# Mutating a nanobody against an antibiotic biosynthesis monooxygenase family protein

Target: MKRRMKRARSKTPGRPASRHSVKQNGDKTMYVAMNRFLVKKGFEEAFESIWANRESKLTDMDGFLHFDLLKGDETEDGYVLYASHAIWRDEDSFTGWTKSAQFRESHARVKPTVEYKGRPNLELFTAVEGLSIKNWDA

Starting nanobody: DVQLVESGGGVVQPGGSLRLSCVASGYGFPLYDFGWYRQAPGKEREKVAHISHWDITEYADSAKGRFTISRDESKNTVYLQMNSLRPEDTAAYYCRADFQAKGLDYWGQGTLVTVSS

Folding the sequences together gives this model.
């Protein structure tokens, strides 16, 4: 299969999604980054340790709202599902994080040996305008 | 935008070693998956090695045990260490950066490896 190489250019992005229609007066369209992992049973502690001590780096970042490492049930073939789940105020805030020294430092750390099934894919989402419900103080 | 520049290719005798480098310019290096691909004359381009944004590696059967992909985030560089080279490894080698969540896909210009018999 052939993949086209993409170039950023000053074109209409296929939709008239101007900054006016996407971002307006501090619009709070949350942006979510998720990575999902299938971790071989027995490696949970090692995997979870990768995420330790990240709080101060994230809380320094403009627009960082929330982070969880989520743990699911064990699959029938002996893996545990995990998902990293980070919530940002908007896409620009996430992008600022990816350009930061804090991001580079957090990703330069030596990771312990963990056995995975396959590889994770980073997934990125924009909250659908008007469909977010917040009740954090309940 | 990301730009990829490969280097380290050359002419080597069978059994020799080479280390290819791919320097990525731009931001967001830790978000990208990287791969090395090769294309011999008259053949289709094939994946040789891949390293995910989480440092999980995968290799083509022809490369397993001989080639090692790695990356150094401090230098924005991805490497392919090639040992025990064979004449059939002769090809142009290309670095690829992929950010699937955004549908972004970048290729370098390639570096030539020739293993003389």

All structures and binding effects described here are computed, not measured.

## Y27→F and S52→G

Nanobody Y27 in CDR1 rests on target T95 and K99, and S52 in CDR2 on target R119. Predicted affinity falls for this mutant. F27 keeps only K99, and G52 loses its contact. Either loss could be responsible, and the starting nanobody remains the parent sequence.

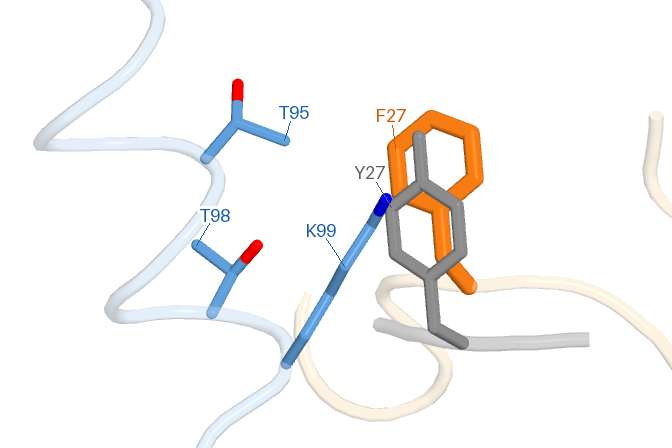
Y27→F near target T95, T98 and K99, with the old side chain gray, the new orange and the target blue. Each close-up shows one of several predicted models, with close polar atoms joined by dashes; only those that persist from model to model count as bonds in the text.

## I56→S

In CDR2, I56 lies against target Y116, R119 and P120. Serine is predicted to impair binding. It only grazes this surface, probably being too small and polar to replace isoleucine's packing.

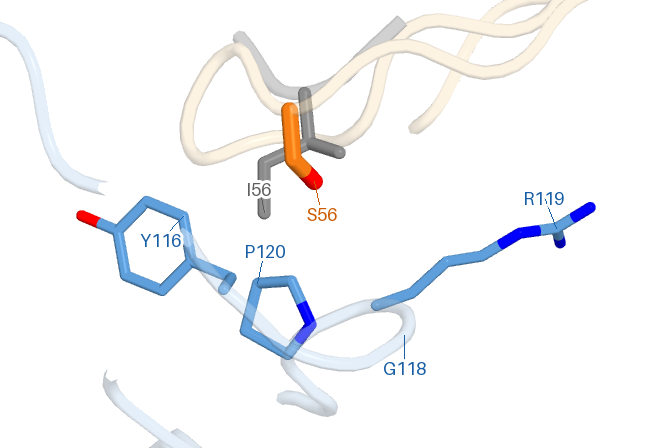
I56→S beside target Y116, R119 and P120.

## L104→I and D105→F

Neither CDR3 residue makes lasting contact with the target. Predicted affinity holds about level. The replacements also stay unengaged, suggesting that added hydrophobic surface needs a partner to be useful.

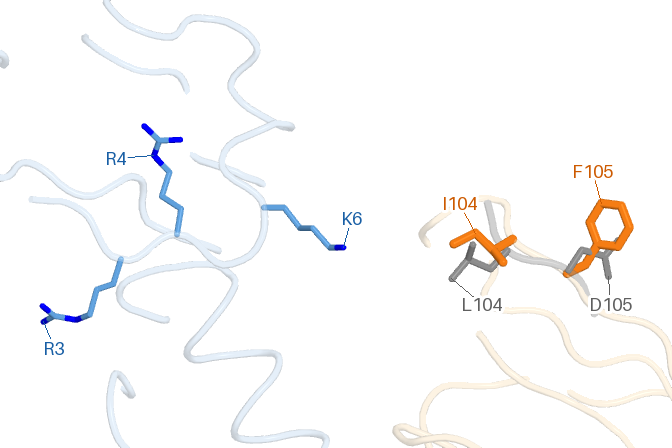
L104→I and D105→F with target R3, R4 and K6.

## P30→I and W54→N

P30 in CDR1 touches target F103 and H107. W54 in CDR2 nestles among target F37, I50, W51, K111, Y116 and P120, hydrogen-bonding to Y116. The pair of mutations is predicted to destabilize the complex.

I30 keeps proline's partners and adds target R104. N54 hydrogen-bonds to target N35 but retains only F37 and P120. Lost aromatic packing is the likelier cause, though neither mutation is tested alone.

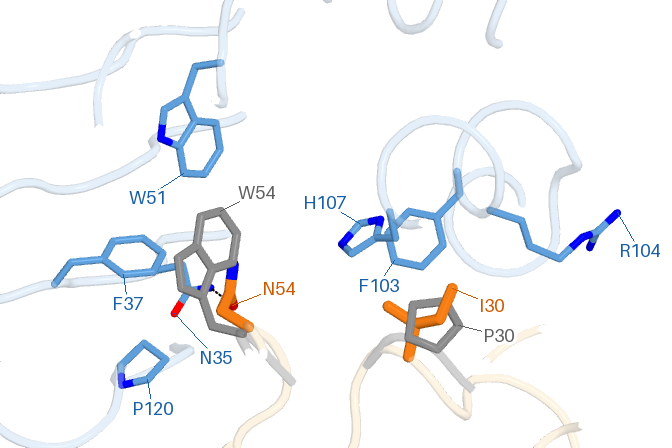
P30→I and W54→N among target N35, F37, W51, F103 and H107.

## D33→N

D33 in CDR1 only brushes target R119. Removing its charge leaves predicted binding much the same. N33 has no stable contact, but there was apparently little to lose.

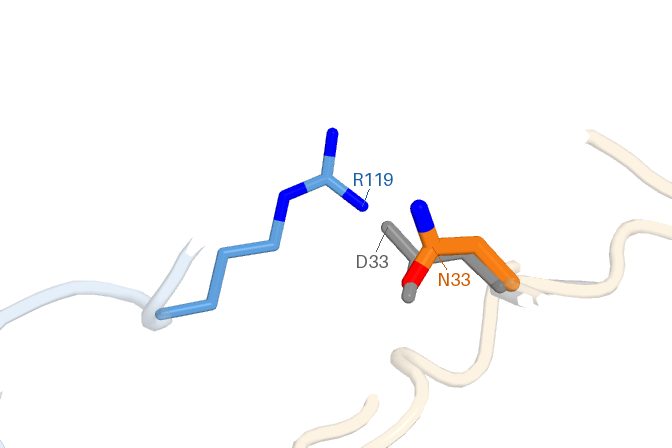
D33→N near target R119.

## Y27→L

Y27 leans on target T95 and K99. With leucine, predicted affinity scarcely moves. L27 disengages and neighboring contacts shift, while nanobody D33 gains a salt bridge to target R119 that may compensate.

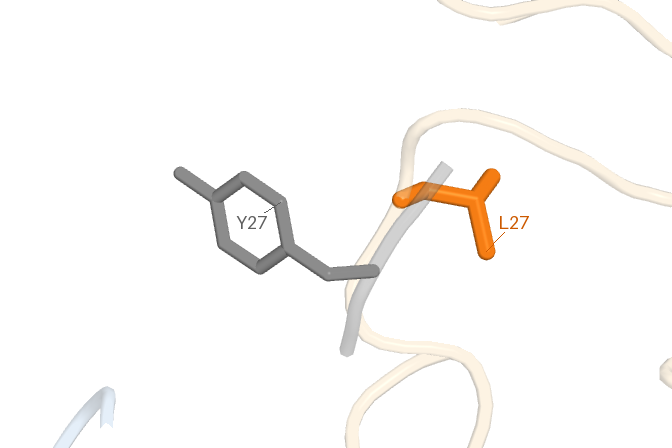
Y27→L, with the old nanobody overlaid on the new pose and no target residue near enough to draw.

## W54→N and G103→P

W54 fills the hydrophobic site around target F37 and W51, whereas G103 in CDR3 has no regular partner. Predicted affinity falls sharply. The mutant cannot be placed reliably on the target, so its contacts are unknown. Proline may compound the loss of tryptophan by distorting CDR3.

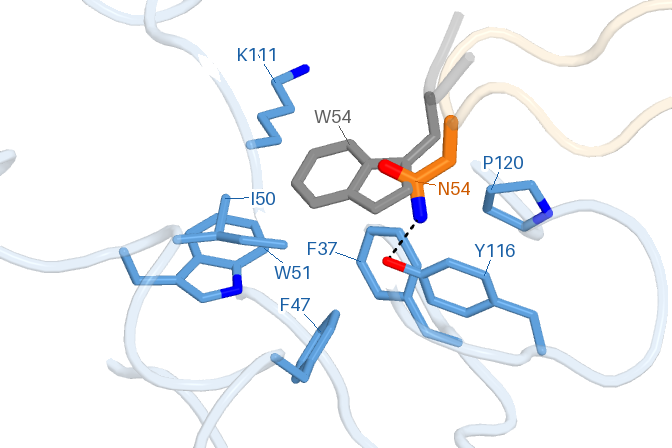
W54→N with target F37, W51, Y116 and nearby residues.

## E58→R

E58 in CDR2 skims target R119. The charge reversal is predicted to be roughly neutral. R58 just reaches target G118, and its peripheral location may explain the tolerance.

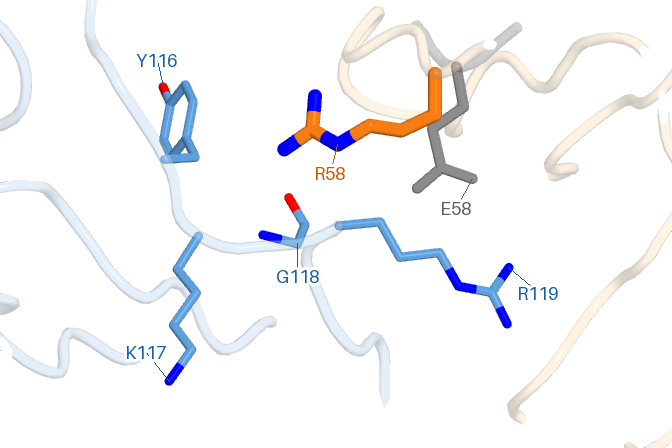
E58→R alongside target Y116 through R119.

## D98→E and Q100→G

In CDR3, D98 has no persistent contact and Q100 lightly touches target N121. Little change in binding is predicted. Neither new residue engages the target, consistent with minor roles in this parent sequence.

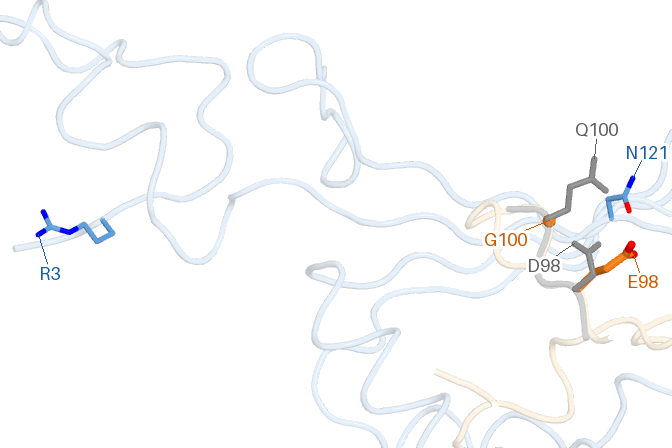
D98→E and Q100→G with target R3 and N121.

## P30→V and Y32→F

P30 sits against target F103 and H107, while its CDR1 neighbor Y32 is unengaged. The complex is predicted to be about as stable as before. F32 remains unengaged and V30 keeps both partners, so another compact nonpolar residue seems sufficient.

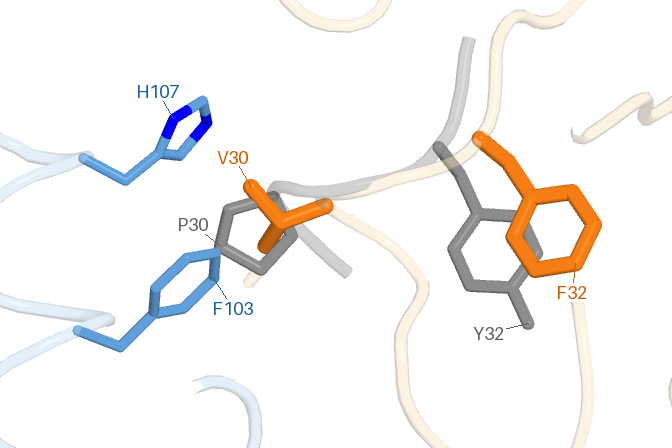
P30→V and Y32→F near target F103 and H107.

## G28→L

G28 in CDR1 hardly reaches T98 on a target helix. Predicted affinity rises. Leucine packs against T98, plausibly filling space that glycine leaves empty. Elsewhere, nanobody L31 replaces H53 against target L122, and D33 forms a salt bridge with target R119. G28→L joins the parent sequence.

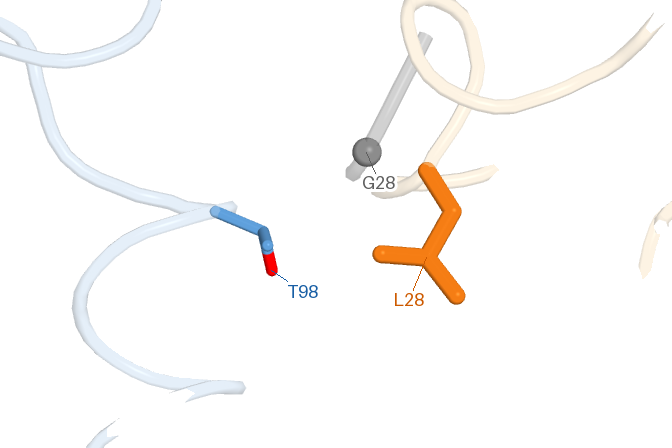
G28→L beside target T98.

## D33→I and H50→Y

Both residues hold target R119: D33 by its salt bridge, and H50 in CDR2 by packing and a hydrogen bond. Together, the mutations are predicted to impair binding. I33 and Y50 still touch the arginine, but packing alone probably cannot replace the polar interactions.

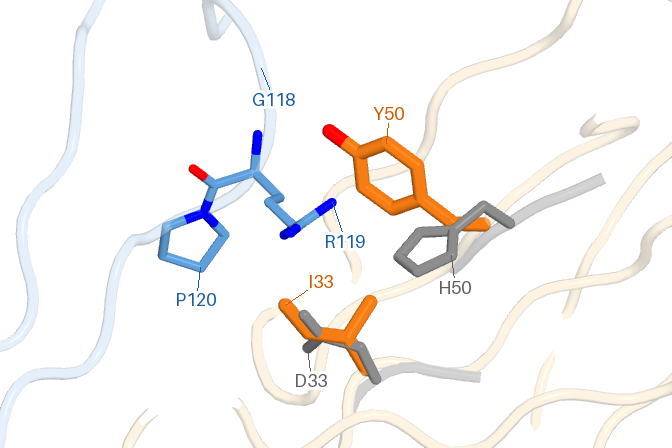
D33→I and H50→Y near target G118, R119 and P120.

## D33→R

This mutation reverses the charge that D33 offers target R119. Predicted affinity falls. R33 hydrogen-bonds to target N121 but puts a positive charge beside R119, likely turning attraction into repulsion.

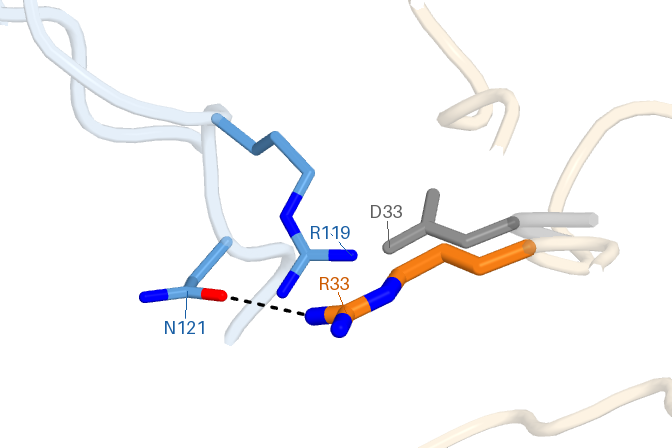
D33→R with target R119 and N121.

## H53→Y

H53 in CDR2 contacts target N35 and P120, hydrogen-bonding to N35. Tyrosine makes no appreciable difference to predicted binding. It preserves these interactions and adds target L122, suggesting that either polar ring can serve.

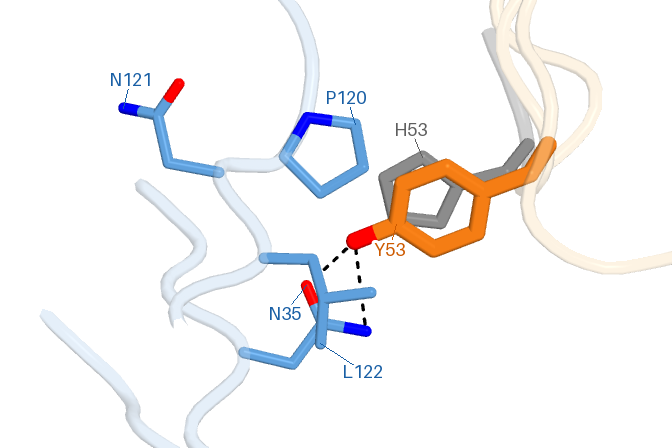
H53→Y among target N35, P120, N121 and L122.

## K102→R

K102 in CDR3 hydrogen-bonds to target Y31, forms a salt bridge with E91 and touches L124. Predicted affinity is essentially unchanged. Arginine gives up L124 but keeps both polar interactions, as suits a similarly charged residue.

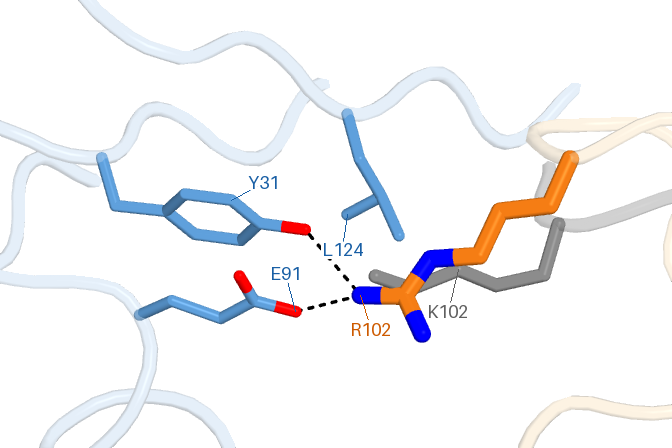
K102→R near target Y31, E91 and L124.

## A101→P

A101 in CDR3 meets L124 on a target strand. Proline is predicted to stabilize the complex. Its ring covers both L122 and L124, and nanobody Q100 gains a hydrogen bond to the target L122 backbone. Broader packing and a stiffer loop may outweigh the losses, which include nanobody K102's polar contacts. The parent sequence now carries G28→L and A101→P.

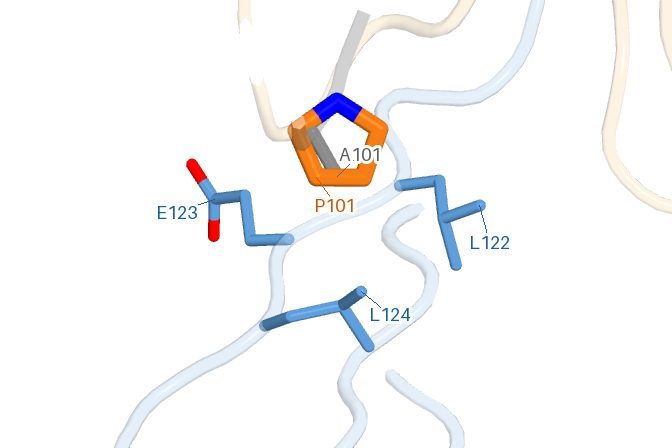
A101→P against target L122, E123 and L124.

## L31→Q

L31 in CDR1 touches the hydrophobic target residues F103 and L122. With glutamine, predicted affinity falls. Q31 reaches the same pair, but its amide is probably a poor match for them. Nearby, nanobody Y27 loses target T95, and L28 loses target T98.

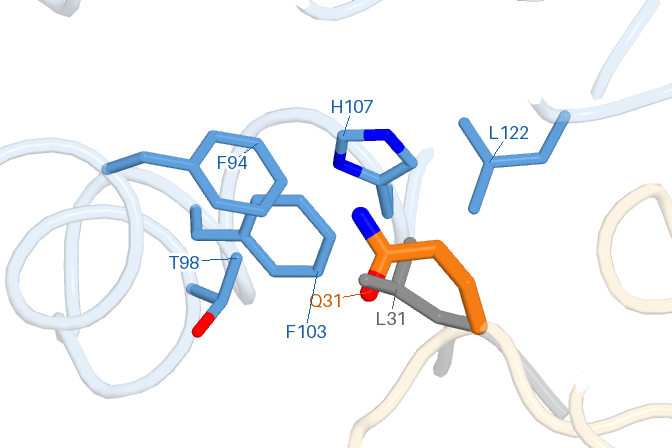
L31→Q among target F94, T98, F103, H107 and L122.

## H50→E and D55→G

In CDR2, H50 now simply rests on target R119, and D55 forms a salt bridge with target K111. This mutant is predicted to improve binding, and both mutations are kept.

Neither new residue contacts the target consistently, and although framework E73 gains target A108, the contacts do not readily explain the result. Glutamate might favor R119 from a distance, or glycine might relax the loop, but their contributions cannot be separated.

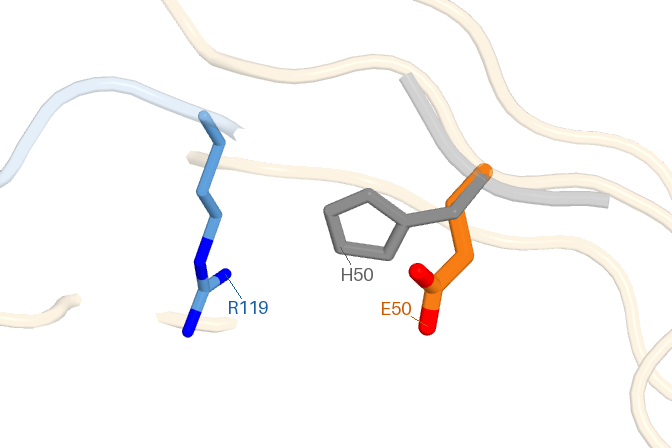
H50→E near target R119.

## G28→L, H50→E, D55→G and A101→P together

The best design combines these mutations, and its predicted binding is far better than that of the starting nanobody, with a confidently modelled interface.

Final nanobody: DVQLVESGGGVVQPGGSLRLSCVASGYLFPLYDFGWYRQAPGKEREKVAEISHWGITEYADSAKGRFTISRDESKNTVYLQMNSLRPEDTAAYYCRADFQPKGLDYWGQGTLVTVSS

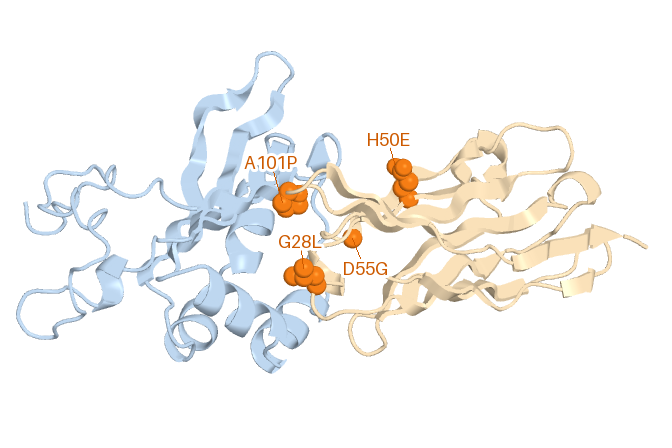
The final complex, with the target pale blue, the nanobody pale orange and the mutated side chains as orange spheres.

## What this target wants from a binder

The predictions favor hydrophobic packing from all three nanobody loops. In CDR2, that means a large aromatic W54 in the site around target F37, W51 and Y116, with nonpolar I56 alongside. In CDR1, it means L28 against target T98, a compact nonpolar residue at 30, and L31 against target F103 and L122. In CDR3, P101 suits target L122 and L124.

Polar contacts complete the modelled interface. Histidine or tyrosine at nanobody position 53 hydrogen-bonds to target N35, and framework E73 and N76 hold target R104, though neither is mutated here. Target R119 favors acidic company, pairing with nanobody D33 and D98 in the final model.

The predictions argue against a positive charge at nanobody position 33 and against polar replacements for L31, I56 and probably W54. They also caution against treating every salt bridge as essential, since those from D55 and K102 disappear in mutants with higher predicted affinity.